Nanobody replacements against a helix-turn-helix DNA binding protein

The target is a helix-turn-helix DNA binding protein: MSESISERVAANVRAEAARAKLSQKHIAVALGLSQSSANRRWLGVTPINVDELYALADSFGVPVTTLLPDDTRARVKSA

The starting nanobody, numbered sequentially along its chain, is: EVQLVESGGGLVQPGRSLTLSCAASGFTVSDSQMGWYRQAPGKQRELVALINRGLTLYADSVKGRFTISRDNAKNSIYLQMNSLRPEDTALYYCAKIERLDSGGSSRFKKYWGQGTQVTVSS

All structures and binding outcomes here are computed predictions, and none comes from an experiment.

Problem: What do R99N and F108I, both in the nanobody's CDR3, do to the starting design?

Solution: Predicted affinity decreases. Arg99 forms a salt bridge with target Glu52 and hydrogen-bonds to the backbone of target Leu31, while Phe108 rests against the target's Leu31, Asp51, Glu52 and Ala55. The candidate cannot be placed reliably, so losing these contacts is only a likely explanation.

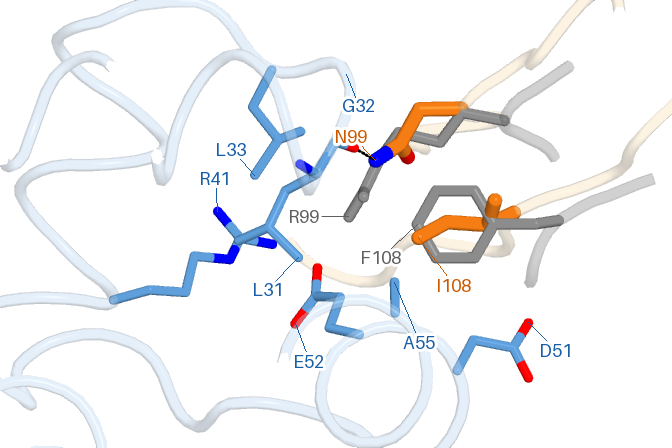
R99N and F108I near target Leu31 and Glu52, with old side chains gray, new ones orange and target residues blue. Only one of the repeated predictions is pictured each time, with dashes for its possible hydrogen bonds; only those that persist from model to model count as bonds in the text.

Problem: How do R107N and F108R fare in the same loop?

Solution: They come out behind in the prediction, with no dependable binding geometry. Arg107 originally leans on target Asp51. Arginine at 108 might seem suited to the target's nearby acids, but it probably covers Leu31 and Ala55 less well than a ring.

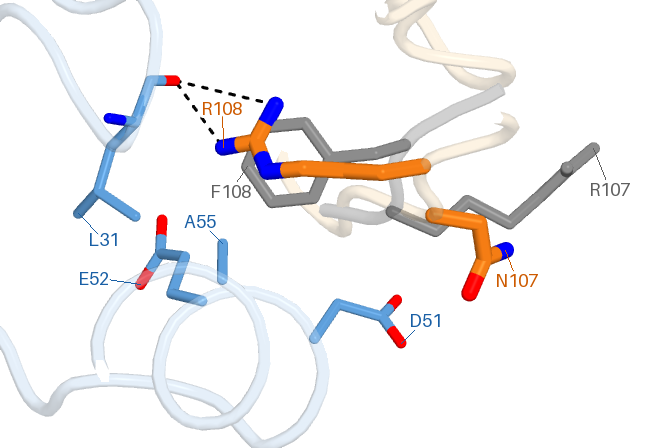
R107N and F108R beside target Leu31, Asp51, Glu52 and Ala55.

Problem: What if L57Q in CDR2 accompanies R99D?

Solution: The predicted effect is strongly negative, and placement is uncertain. Leu57 lies against the target's helical residues His26, Val29, Ala30 and Ser59. Glutamine brings polarity to that patch, while aspartate at 99 could repel target Glu52.

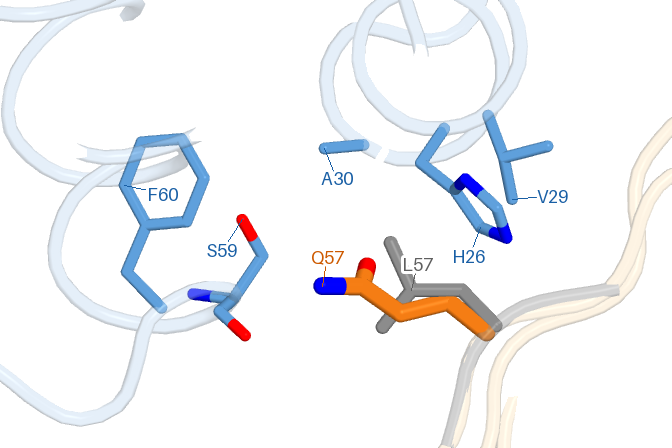
L57Q overlaid on the earlier pose, near target His26, Val29 and Ser59.

Problem: Do S105F and S106R in CDR3 help or hurt?

Solution: They are predicted to be very harmful. Ser105 only grazes target Asn49, a loop residue to which the Ser106 backbone hydrogen-bonds. Two bulky side chains may crowd this spot, though no reliable structure confirms it.

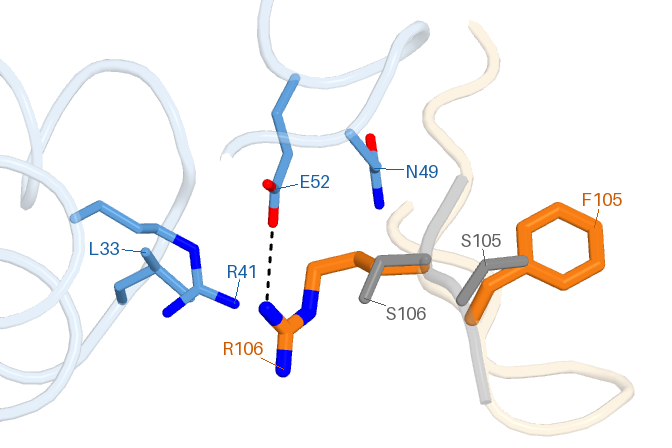
S105F and S106R near target Arg41, Asn49 and Glu52.

Problem: What follows from Q33N in CDR1 together with L57T?

Solution: Predicted affinity decreases, and the interface is unresolved. Gln33 hydrogen-bonds to the target backbone at Val29 and Ala30, which the shorter asparagine may not reach. Threonine also offers less nonpolar surface than Leu57.

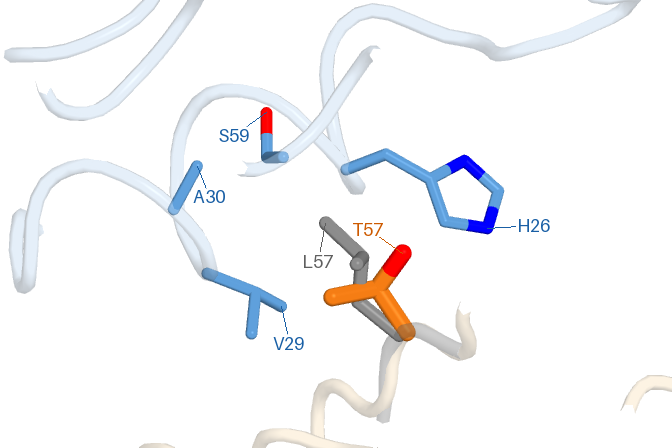
L57T overlaid on the earlier pose, near target His26, Val29 and Ala30.

Problem: How does N52H in CDR2 perform alone?

Solution: It is predicted to be helpful, and this candidate becomes the current lead. His52 keeps asparagine's contact with target Val29, adds Gly32 and hydrogen-bonds to the Leu33 backbone. The ring apparently brings a polar group within reach of this target loop. The binder's Gln33 and Arg53 also gain contacts, with target Gly32 and Ser34 respectively.

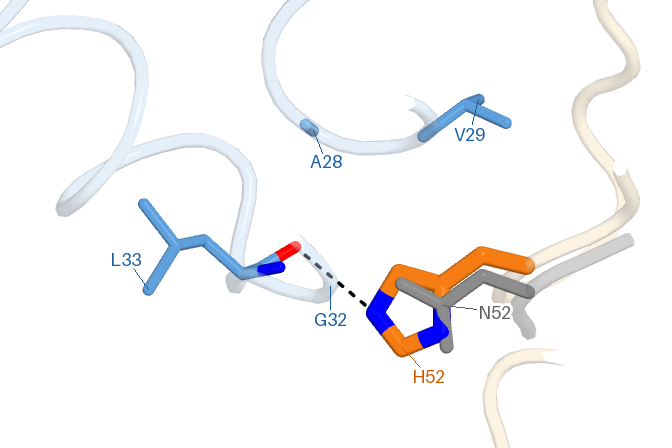
N52H beside target Val29, Gly32 and Leu33.

Problem: With His52 in place, what does S106Y do?

Solution: The predicted effect is negative. In the current lead, Ser106 sits against target Glu52. Tyrosine meets target Asn49 instead, and binder Arg53 loses target Ser34. A small residue seems to fit better here.

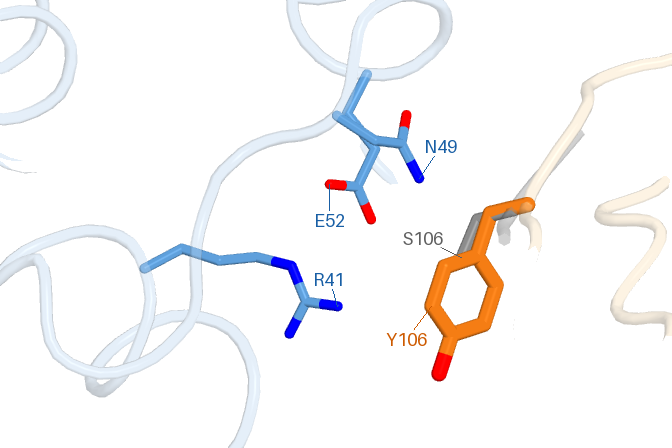
S106Y near target Arg41, Asn49 and Glu52.

Problem: What happens with R107G and F108G?

Solution: Predicted affinity decreases sharply, leaving no convincing complex. Arg107 only brushes target Asp51 in the current lead, whereas Phe108 covers a broad patch. Glycines remove both side chains and may also loosen CDR3.

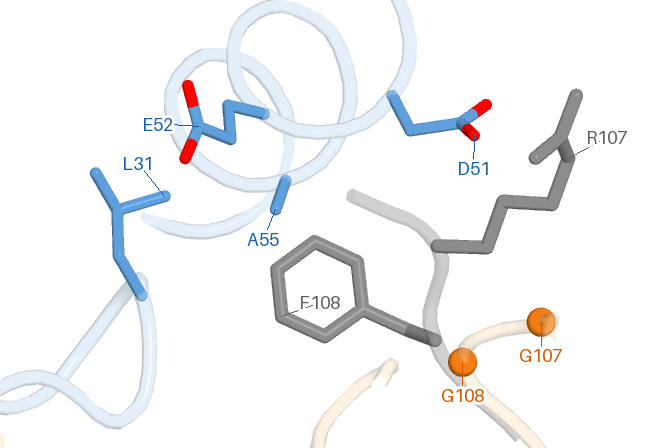
R107G and F108G overlaid on the earlier pose, near target Leu31, Asp51 and Ala55.

Problem: How does L57F with S106D compare?

Solution: This candidate comes out far behind in the prediction, and its contacts are uncertain. Phenylalanine may fit poorly where Leu57 meets target His26, Val29 and Ser59, and aspartate would put a negative charge beside target Glu52.

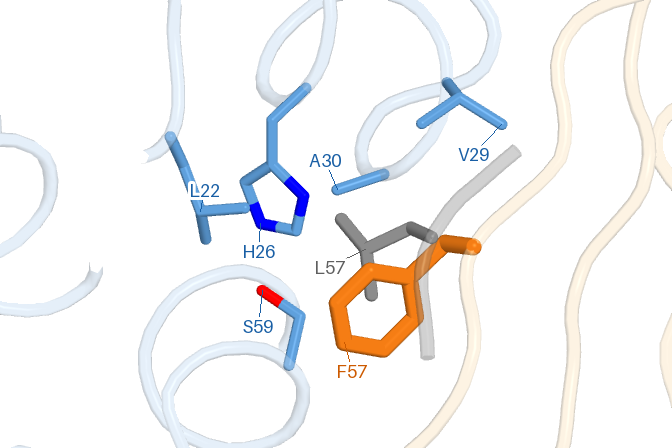
L57F among target Leu22, His26, Val29 and Ser59.

Problem: What is the effect of T56L in CDR2 plus R99I?

Solution: The pair is predicted to be very harmful, with no trustworthy placement. Thr56 merely skims target His26 and Val29. Arg99 lies against target Leu33 and Glu52, and isoleucine cannot reproduce its salt bridge, though either replacement could contribute.

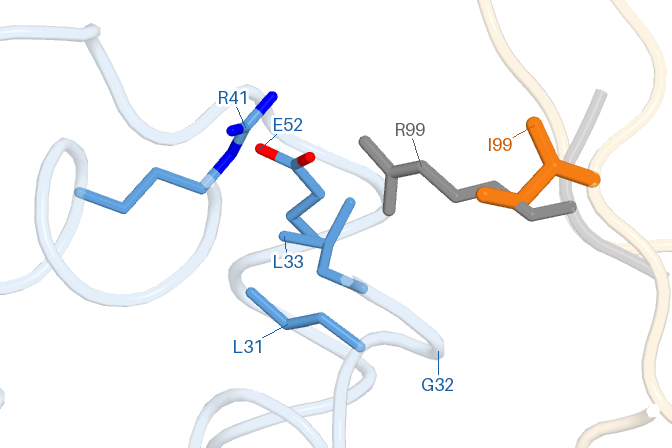
R99I overlaid on the earlier pose, near target Leu31, Leu33 and Glu52.

Problem: Where do I51M in CDR2 and F108V leave the design?

Solution: It comes out far behind in the prediction and lacks a clear binding mode. Ile51 hardly reaches target Val29, so methionine might act through the loop's shape. Valine is probably too small to span target Leu31 and Ala55 as Phe108 does.

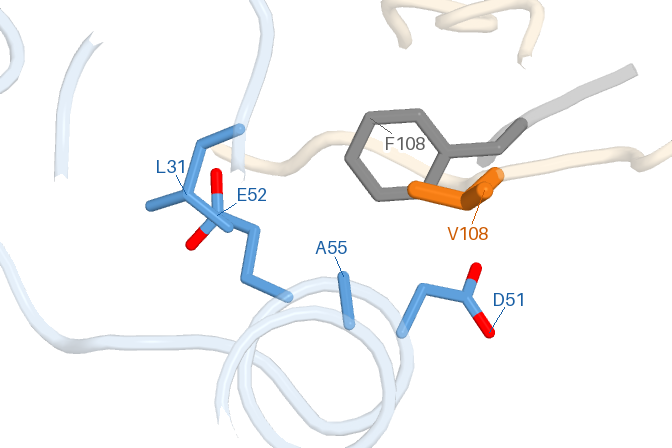
F108V beside target Leu31, Asp51, Glu52 and Ala55.

Problem: What does R107K do by itself?

Solution: It is predicted to be harmless but brings no gain, so the current lead keeps arginine. Lysine preserves the positive charge and the glancing contact with target Asp51. Binder Arg53 loses target Ser34 at no evident cost.

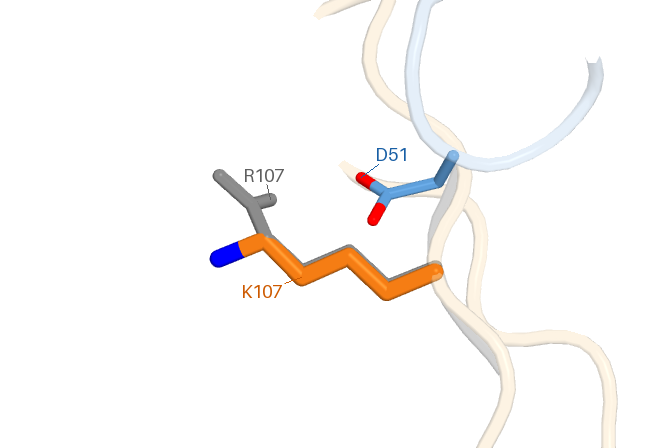
R107K next to target Asp51.

Problem: And R99T by itself?

Solution: Predicted affinity decreases. Threonine retains the hydrogen bond to the target's Leu31 backbone but gives up the Glu52 salt bridge and Leu33 packing. Binder His52 also loses its hydrogen bond, and Arg53 its contact. New hydrogen bonds from binder residues 104 to 106 to target Arg41, Asn49 and Glu52 apparently cannot replace arginine's reach and charge.

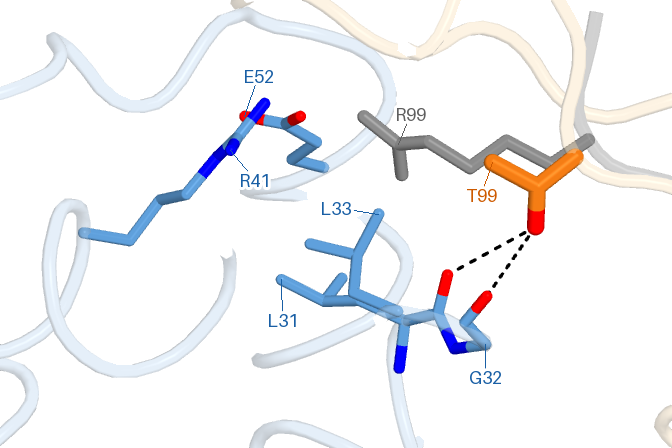
R99T near target Leu31, Leu33, Arg41 and Glu52.

Problem: How do R53D and L55I in CDR2 fare?

Solution: Predicted affinity increases, and both join the current lead. Asp53 has no lasting target contact, whereas Arg53 touched target Ser34. Ile55 rests on target Lys25 and Val29 just as leucine did. The contacts do not explain the gain.

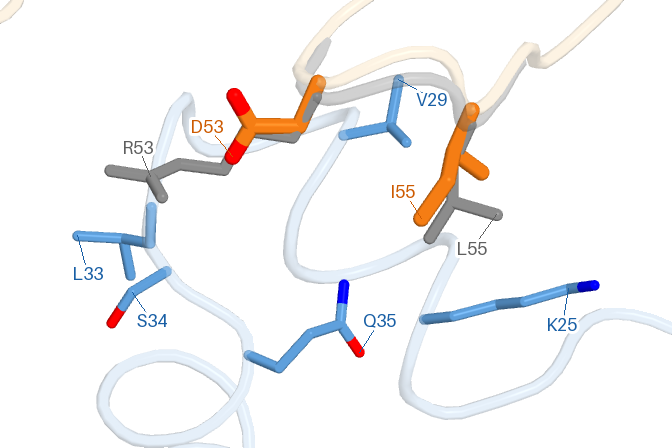
R53D and L55I near target Lys25, Val29 and Ser34.

Problem: What if H52N is combined with S106T?

Solution: The predicted effect is negative. Asn52 keeps target Val29 but loses Gly32 and the Leu33 backbone bond, and binder Gln33 also leaves Gly32, undoing contacts that came with N52H. Thr106 still hydrogen-bonds to target Asn49 but lacks serine's contact with Glu52, so it may share the cost.

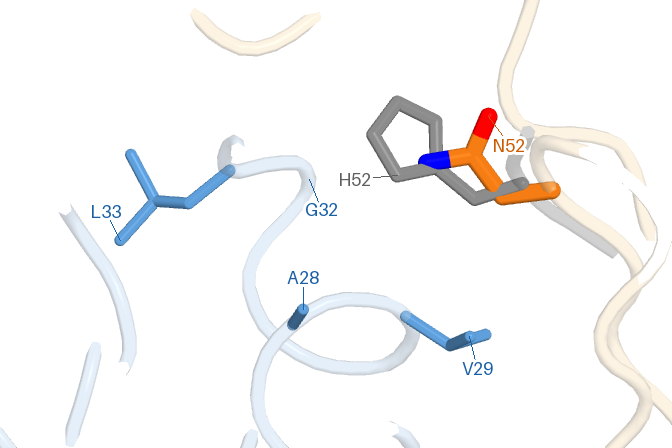
H52N beside target Val29, Gly32 and Leu33.

Problem: Do Q33T and S106N help or hurt?

Solution: They are predicted to be very harmful, and the complex is poorly defined. Threonine may fall short of the target's Val29, Ala30 and Gly32, all reached by Gln33. Asparagine may disturb the fit of Ser106 against target Asn49 and Glu52.

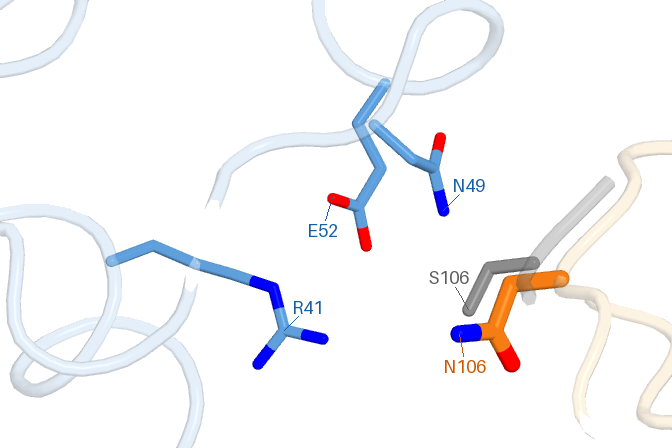
S106N near target Arg41, Asn49 and Glu52.

Problem: What results from T56S and F108W?

Solution: The candidate comes out ahead in the prediction and becomes the current lead. Position 56 still only grazes target His26. Trp108 keeps phenylalanine's packing and adds a hydrogen bond to the target's Leu31 backbone, a plausible source of the gain, although it is not tested alone. Binder Leu57 gains target Ala30, and the Gly104 and Ser106 backbones bond to target Asn49 and Asp51 respectively. Leu57 and framework Leu47 both lose target Ser59.

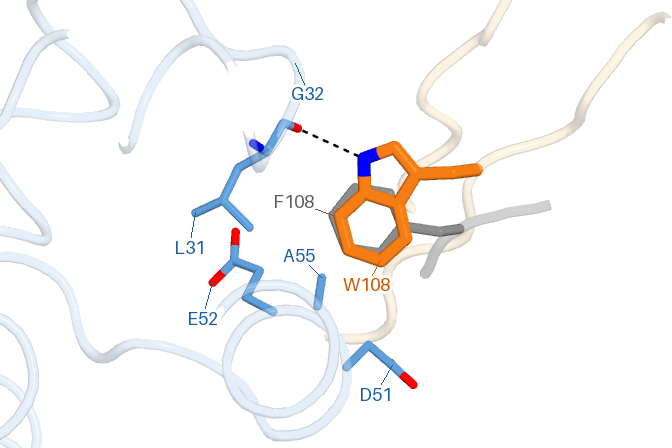
F108W among target Leu31, Asp51, Glu52 and Ala55.

The best design overall, far ahead of the start in the prediction, carries N52H, R53D, L55I, T56S and F108W: EVQLVESGGGLVQPGRSLTLSCAASGFTVSDSQMGWYRQAPGKQRELVALIHDGISLYADSVKGRFTISRDNAKNSIYLQMNSLRPEDTALYYCAKIERLDSGGSSRWKKYWGQGTQVTVSS

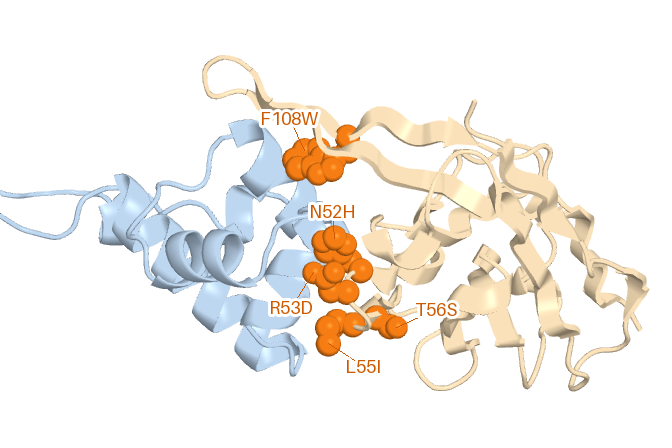
The whole final complex, with the target pale blue, the binder pale orange and side chains differing from the start as orange spheres.

The predictions favor a binder that packs against the target's Val29 to Leu33 stretch while hydrogen-bonding to its backbone. That means glutamine at binder position 33, histidine at 52, and arginine at 99, which pairs with target Glu52 despite the nearby positive charge of target Arg41. Position 108 favors a large aromatic residue over target Leu31 and Ala55, with tryptophan also offering a hydrogen bond. Aliphatic residues at 55 and 57 cover the target helix around Lys25 to Ala30, and a small serine at 106 suits the space by target Asn49.

The predictions disfavor shortening Arg99 or enlarging Ser106. Candidates that shorten Gln33, replace Leu57 or remove the ring at 108 also fall behind, though that evidence comes only from paired replacements.